Nanobody swaps against a cyanobacterial HEAT repeat protein

A bulky tryptophan with an aspartate beside it marks one edge of a largely helical site on the target, a PBS lyase HEAT domain repeat-containing protein from Cyanophyceae. All structures and binding outcomes here are computed, not measured.

Target sequence: MNVNALPIDPSDRYIFLTDLWDEPWTAENAEVIRYSLFHDSEPSICSLCPQILSSWGDRSCDTRNAFLRYIEAPFDFRVLNEVLTASGALGFGDNEMVNAIATHICSTEYCVPLNVIDALNQLNNPTPTVLDALERATTIPNSYYADEMIRRTAAETLGKLRAKL

Starting nanobody: QVQLQESGGGLVQPGGSLRLSCAASGDIFFIISTGWYRQAPGHQRELVAVKYIGKPIKYTESVKGRFTISRDNARKMVYLQMNSLKPEDTAVYYCNAISRGWGEYGYIDTDYWGQGTQVTVSS

Backbone model:
């Protein structure tokens, strides 16, 4: 595993990963990025990893499984937001994935409900768990940041997904 | 805060070469874009070359094949190699960078400019 080549200093790790971003996708480089998503000490560097994988178009099972693992046990909500966005963009919309994404729909963390709803909209898979989550989001308390937008986008997405049935 | 310092400008004859340097200092965690712009008297500032992360280098048409942007990530330096200089390349050249900061809610991007360095190509 090439992870032992990662620099100790965060700014050097940033440079190393952004240099990989400008290289073509390889299985070895993608493994380094997936490793960094979980093991980098800096959330700002962890957040880079979903962007790189999405930009490469890495729809592999390894990337899907890494994103699912992160969604099930997120370390930092700002990184979770990037993983949610990348999951939608890469089309990771199987039942297990969308059900895991839906578990975050009532999070009080900044933008997490909106990014959940956006991902579920893009993935367009109306499992019972997804529909139930969207319904709960239509009635979230007024204490949420951007509560009216969350309620409205949840209602719009719920209507879209129900029409697909 | 990020500070950008250009150097390497000067007077050169047509057909000559110059290498501009831009040193980035300060609270630099991420640089997601680096570029060079120029402004001749009586004209608007125009793009010369830009590199945005994950995208190919873009050059303005009049400099393609003559100018090369490059960087030394370890030293936090950006360069513009200018070959086959023409009188119409006479301008103040500005270094530009977009720094990506990490805030309470995620990334925050901030645009920075150097003070400029004069390049004069005498006919």
């Amino acid at each position: 595993m090439n992870v032992n080549a990662l620099p100790i200093d965060p700014s050097d790790r940033y440079i190393f990963l952004t240099d990989l971003w400008d290289e073509p996708w390889t299985a070895e480089n993608a493994e380094v990025i997936r490793y960094s998503l979980f093991h980098d000490s800096e959330p700002s560097i962890c957040s880079l990893c979903p962007q790189i994988l999405s930009s490469w178009g890495d729809r592999s099972c390894d990337t899907r499984n890494a994103f699912l693992r992160y969604i099930e046990a997120p370390f930092d909500f700002r990184v979770l937001n990037e993983v949610l966005t990348a999951s939608g963009a890469l089309g990771f919309g199987d039942n297990e994935m969308v059900n895991a994404i839906a578990t975050h729909i009532c999070s009080t963390e900044y933008c997490v409900p909106l990014n959940v709803i956006d991902a579920l909209n893009q993935l367009n898979n109306p499992t019972p768990t997804v529909l139930d989550a969207l319904e709960r989001a239509t009635t979230i308390p007024n204490s949420y940041y951007a509560d009216e937008m969350i309620r409205r986008t949840a209602a719009e997405t719920l209507g879209k997904l129900r029409a697909k049935l | 805060q990020v500070q950008l310092q250009e150097s390497g400008g000067g007077l050169v004859q047509p057909g000559g070469s110059l290498r501009l340097s831009c040193a980035a200092s300060g609270d630099i965690f991420f640089i997601i874009s680096t570029g060079w712009y120029r402004q001749a008297p009586g004209h608007q500032r125009e793009l010369v070359a830009v590199k945005y992360i994950g995208k190919p280098i873009k050059y303005t048409e009049s400099v393609k094949g003559r100018f090369t942007i490059s960087r030394d990530n370890a030293r936090k330096m950006v360069y513009l190699q200018m070959n086959s200089l023409k009188p119409e390349d006479t301008a103040v050249y500005y270094c530009n960078a977009i720094s990506r900061g990490w805030g309470e809610y995620g990334y925050i991007d901030t645009d920075y400019w150097g003070q400029g360095t004069q390049v004069t190509v005498s006919s």

Numbering is sequential along each chain, not an antibody scheme. In the starting model, the binder's CDR1 loop lies against the target's Tyr14, CDR2 meets Trp21 and Asp22, and CDR3 reaches Ser44 and Arg78. Every swap is in the binder, and each mutant is built on and compared with the current lead, initially this nanobody.

1. What does Ile53 to Met do in CDR2? Result: predicted affinity is about the same, and the lead stays. Both side chains rest on the target's Thr18 and Trp21, so a flexible hydrophobic group seems to serve as well as a branched one.

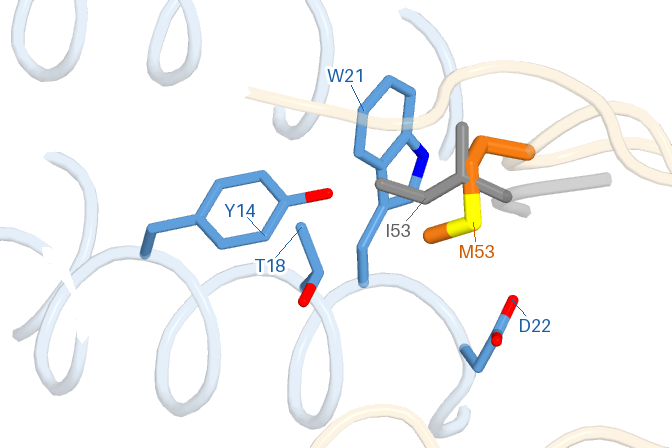
Ile53 to Met, with the old side chain gray, the new one orange, and target Tyr14, Thr18, Trp21 and Asp22 blue. Only one of the repeated predictions is pictured each time, with dashes for its possible hydrogen bonds; the text follows the consensus of the predictions, so the two can differ.

2. How does neighboring Gly54 to Phe fare? Result: predicted binding is far weaker, and the swap is dropped. Glycine's backbone hydrogen-bonds to the target's Asp22, whereas the mutant has no reliable placement. The ring may crowd the site, or the loop may need glycine's backbone freedom.

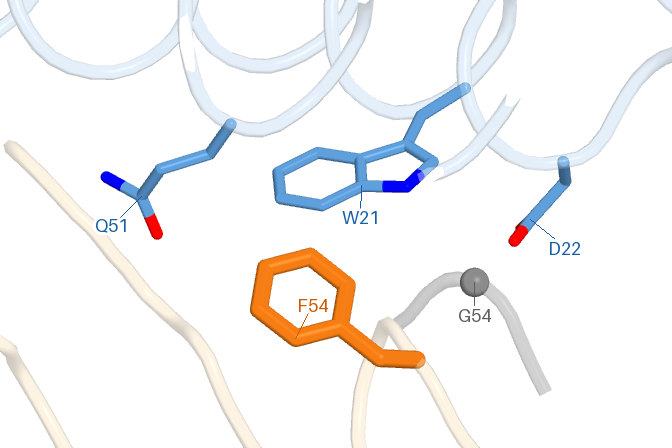
Gly54 to Phe, with target Trp21, Asp22 and Gln51.

3. What follows from Phe30 to Gly in CDR1? Result: the swap is predicted to stabilize the complex and becomes the current lead. Phenylalanine lies against the target's Tyr14, Ser44 and Ile45, while glycine only grazes Tyr14. Binder Tyr107 trades its hydrogen bond to target Ser44 for bonds to Ser47 and Glu82, and Gly54 loses its bond to Asp22. Removing the ring may let the loops settle better.

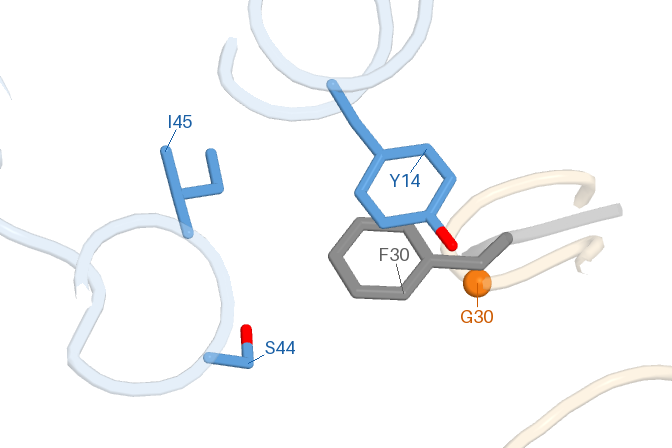
Phe30 to Gly, with target Tyr14, Ser44 and Ile45.

4. What about Gly103 to Ile with Tyr105 to Gly, both in CDR3? Result: predicted affinity is much lower, so neither is kept. In the lead, Gly103's backbone bonds to the target's Arg78 and Tyr105 rests on Tyr110. The mutant's placement is uncertain, and either added bulk or the missing ring could be responsible.

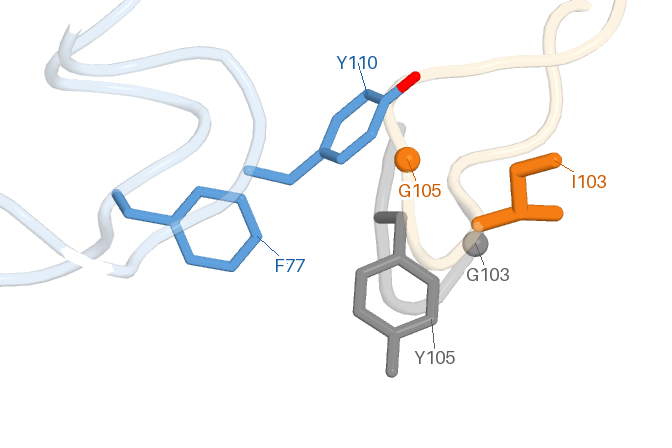
Gly103 to Ile and Tyr105 to Gly, with target Phe77 and Tyr110.

5. How do Phe29 to Met in CDR1 and Ile53 to Ser compare? Result: predicted binding is essentially unchanged, and the lead stays. Methionine keeps the target's Pro10, Ser11 and Tyr14, gives up Ser44 and Ile45, and adds a backbone bond to Ser11. Serine still meets Thr18 and Trp21. Neither original side chain looks essential, though opposing effects could cancel.

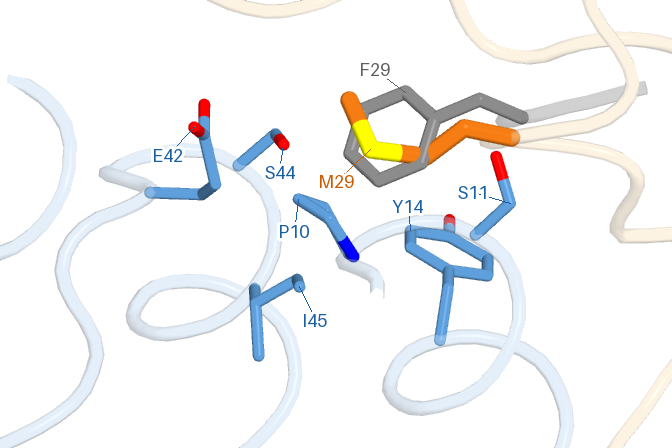
Phe29 to Met, with target Pro10, Ser11, Tyr14, Glu42, Ser44 and Ile45.

6. What comes of Gly54 to Lys with Tyr105 to Phe? Result: the pair is predicted to destabilize the complex greatly and is discarded. Gly54 skims the target's Trp21, Asp22 and Ser55, and Tyr105 touches Tyr110, but the mutant cannot be placed dependably. Mutant 2 makes position 54 the suspect, without clearing the lost hydroxyl.

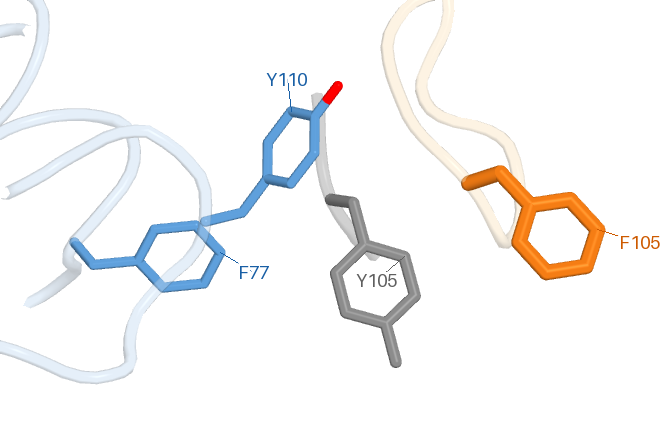
Tyr105 to Phe laid onto the earlier design's pose, with target Phe77 and Tyr110.

7. What happens with Phe29 to Asn and, in CDR2, Lys51 to Ala? Result: predicted binding is much weaker, and the lead stands. The swaps remove a ring lying across the target's Pro10 and Tyr14 and a salt bridge to Asp22, leaving no trustworthy model. Losing the charge pair is a plausible cause, but it is not tested alone.

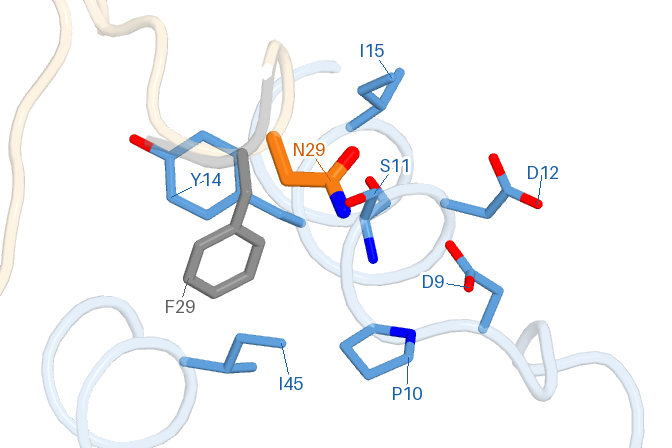
Phe29 to Asn laid onto the earlier design's pose, with target Asp9, Pro10, Ser11, Asp12, Tyr14, Ile15 and Ile45.

8. How does Gly30 to Met fare with Gly54 to Ala? Result: predicted affinity is lower, and both glycines stay. Gly30 brushes the target's Tyr14, and Gly54 brushes Trp21, Asp22 and Ser55. With side chains at both, the binding arrangement becomes uncertain, and their effects cannot be separated.

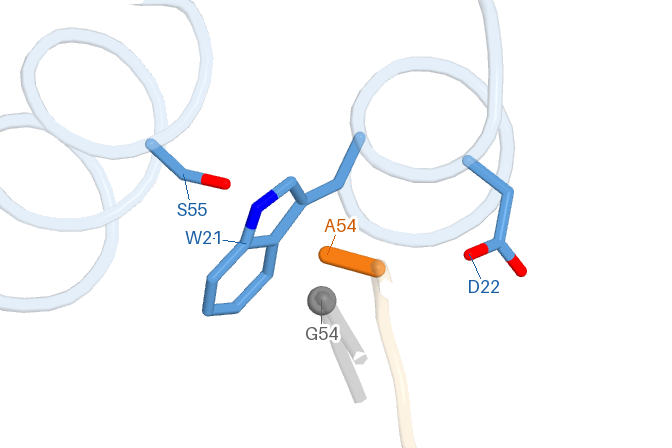
Gly54 to Ala, with target Trp21, Asp22 and Ser55.

9. What does Gly54 to Ser do alone? Result: it is predicted to destabilize the complex severely and is dropped. A hydroxyl could in principle bond to the target's Asp22, yet no convincing placement emerges. Since serine is small, bulk alone seems an incomplete explanation.

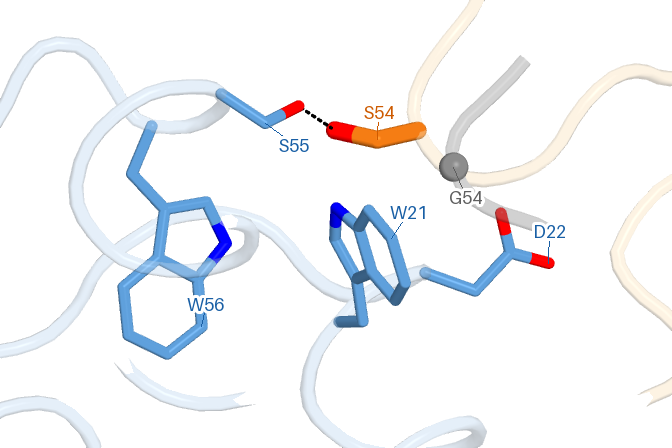
Gly54 to Ser, with target Trp21, Asp22, Ser55 and Trp56.

10. And Gly54 to Leu? Result: predicted affinity is far lower, so glycine remains. Leucine could offer hydrophobic surface to the target's Trp21, but the model is again unreliable. This turn may need a backbone shape that glycine adopts most easily.

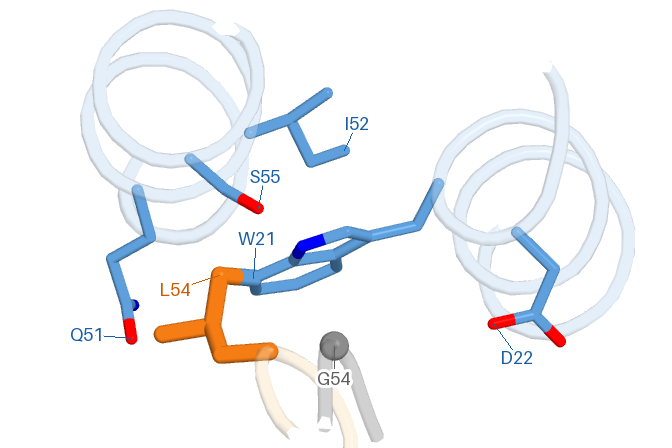
Gly54 to Leu, with target Trp21, Asp22, Gln51, Ile52 and Ser55.

11. What is the effect of Gly106 to Pro in CDR3? Result: predicted binding is stronger, making this the current lead. Glycine just reaches the target's Arg78, whereas proline sits against Cys111. Binder Trp102 shifts from target Pro43 and Arg78 toward Tyr14 and Leu48, and binder Tyr105 moves from Tyr110 to Arg78. Proline's ring may stiffen the loop in a better-fitting shape.

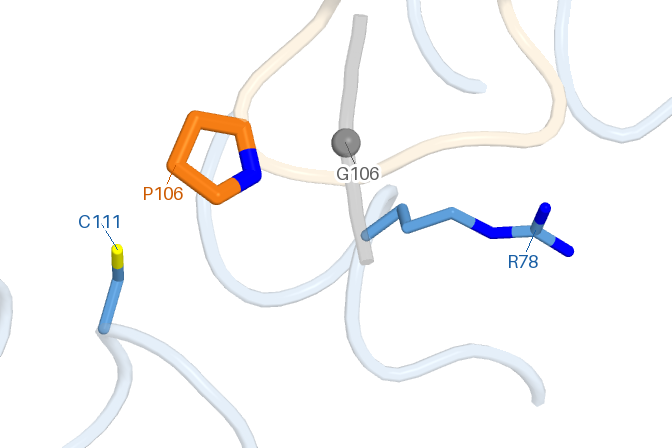
Gly106 to Pro, with target Arg78 and Cys111.

12. How do Phe29 to Lys and Gly103 to Asp fare together? Result: predicted affinity is higher, and both enter the current lead. Lysine keeps the target's Ser11, Tyr14 and Glu42 but leaves Pro10, Ser44 and Ile45. Asp103 retains the backbone bond to Arg78, and binder Tyr105 gains a hydrogen bond to target Asn115. Each new charge lies near an opposite one, which may help, although no salt bridge appears for either and neither earns sole credit.

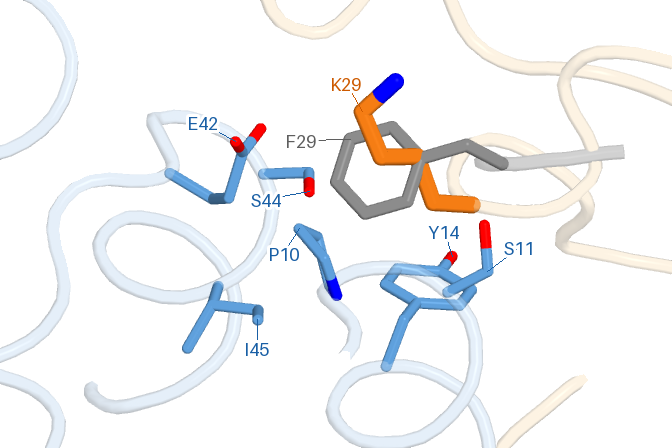
Phe29 to Lys, with target Pro10, Ser11, Tyr14, Glu42, Ser44 and Ile45.

13. What does Ile31 to Met change in CDR1? Result: predicted affinity holds about level, and Ile31 stays. Both residues bond to the target's Tyr14 through their backbone, which probably explains the tolerance.

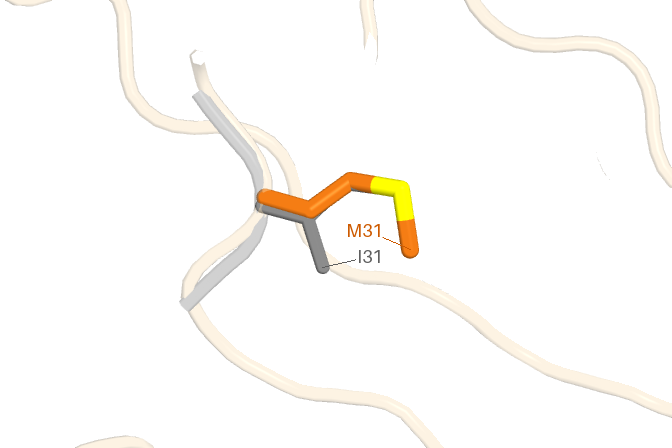
Ile31 to Met, with no target residue close enough to be drawn.

14. What comes of Gly54 to Arg? Result: predicted binding is far weaker, and the swap is dropped. Where glycine hardly meets the target, arginine rests on Trp21 and Ser55 and makes a backbone bond to Asp22. These added contacts do not explain the loss, but a backbone preference for glycine would fit every swap here.

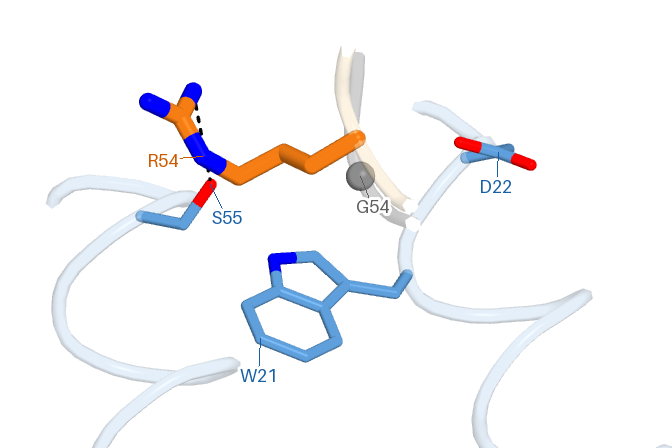
Gly54 to Arg, with target Trp21, Asp22 and Ser55.

15. How about Lys29 to Ile with Ile53 to Pro? Result: the pair is predicted to destabilize the complex and is not kept. Ile29 exchanges the target's Glu42 for Pro10, while Pro53 still meets Thr18 and Trp21. Binder Trp102 loses contact with target Tyr14. The missing charge or a stiffer CDR2 could be the cost.

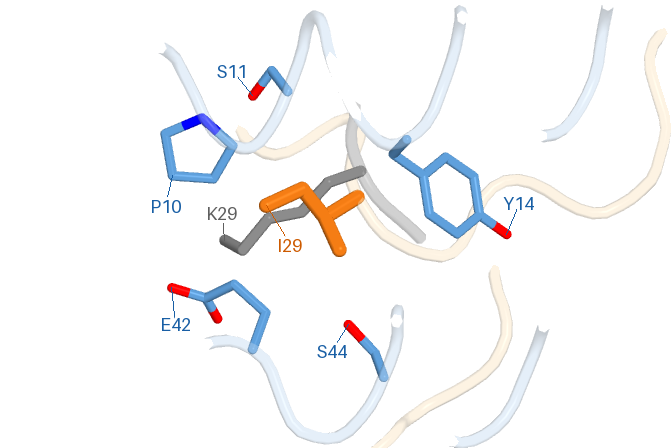
Lys29 to Ile, with target Pro10, Ser11, Tyr14, Glu42 and Ser44.

16. What follows from Ile31 to Pro with Lys51 to Tyr? Result: predicted affinity is much lower, and the lead stands. Proline keeps the backbone bond to the target's Tyr14, but tyrosine replaces the Asp22 salt bridge with a neutral hydrogen bond. Binder Arg71 picks up Asp22, while Lys76 loses its bridge to target Asp12. As in mutant 7, Lys51 is implicated without being isolated.

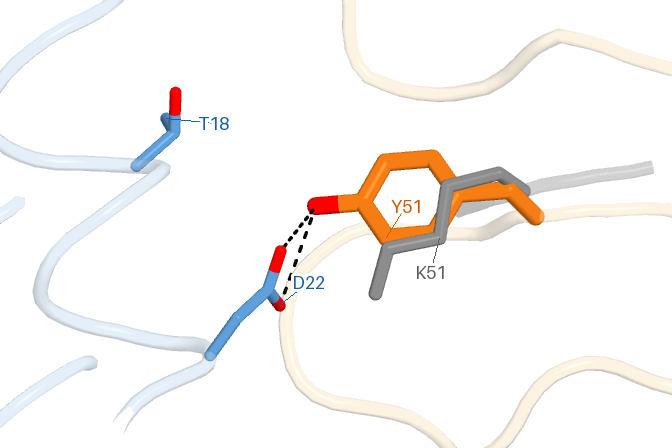
Lys51 to Tyr, with target Thr18 and Asp22.

17. What does Lys29 to Tyr do? Result: predicted binding is weaker, so lysine stays. Tyrosine keeps lysine's partners, adds the target's Pro10 and Ser44, and hydrogen-bonds to Ser44. The wider contact does not pay, suggesting that positive charge near Glu42 is worth more.

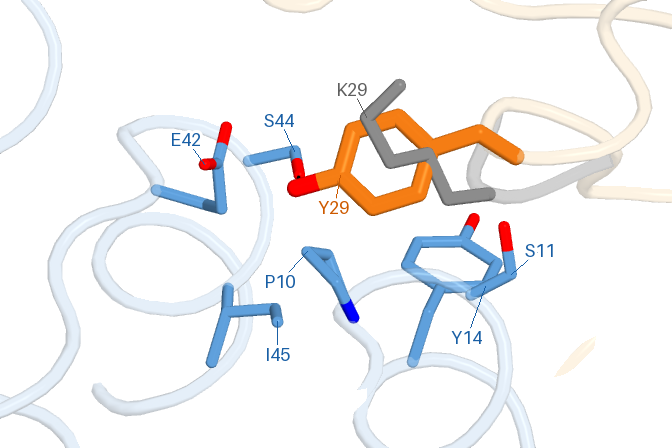
Lys29 to Tyr, with target Pro10, Ser11, Tyr14, Glu42, Ser44 and Ile45.

18. How does Trp102 to His fare in CDR3? Result: predicted affinity is lower, and tryptophan is retained. Its ring spans the target's Tyr14, Ser44, Ser47, Leu48 and Gln51. Histidine keeps only Ser44 and takes over the Arg78 backbone bond from binder Asp103. The smaller, more polar ring probably leaves this patch underfilled.

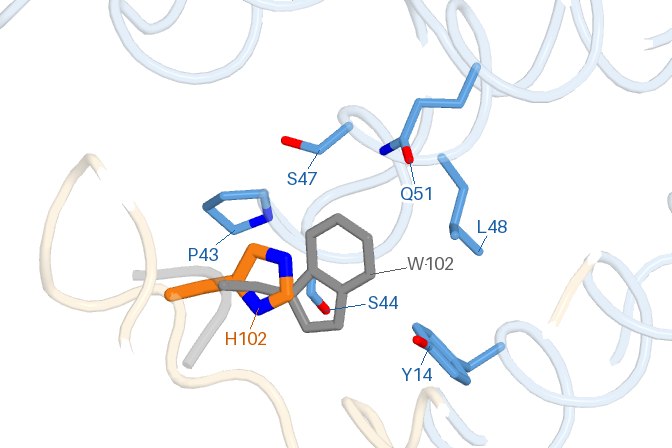
Trp102 to His, with target Tyr14, Pro43, Ser44, Ser47, Leu48 and Gln51.

The best design is mutant 12, carrying Phe29 to Lys, Phe30 to Gly, Gly103 to Asp and Gly106 to Pro. Its interface is confidently modelled, and predicted binding is far stronger than at the start.

Final nanobody: QVQLQESGGGLVQPGGSLRLSCAASGDIKGIISTGWYRQAPGHQRELVAVKYIGKPIKYTESVKGRFTISRDNARKMVYLQMNSLKPEDTAVYYCNAISRGWDEYPYIDTDYWGQGTQVTVSS

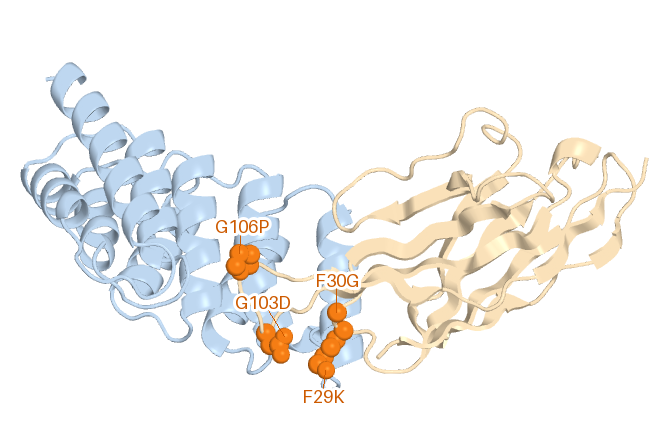
The final complex, with the target pale blue, the binder pale orange, and side chains that differ from the start as orange spheres.

What does this target want? The predictions favor positive binder residues facing its acidic ones: Lys51 at Asp22, Lys29 near Glu42, and the untested framework residues Arg71 at Asp19 and Lys76 at Asp12. In CDR3 they favor a large aromatic at 102 over the target's Tyr14 and Leu48, and proline at 106 against Cys111. Binder Asp103 and Tyr105 engage target Arg78, and Tyr107 bonds to Glu82, though their separate contributions are unknown.

Binder positions 31 and 53 accept methionine, while 30 does better with glycine than phenylalanine. The predictions argue against any side chain at 54, a smaller ring at 102 and, less directly, losing the charge at 51. Extra contacts alone do not guarantee stronger predicted binding.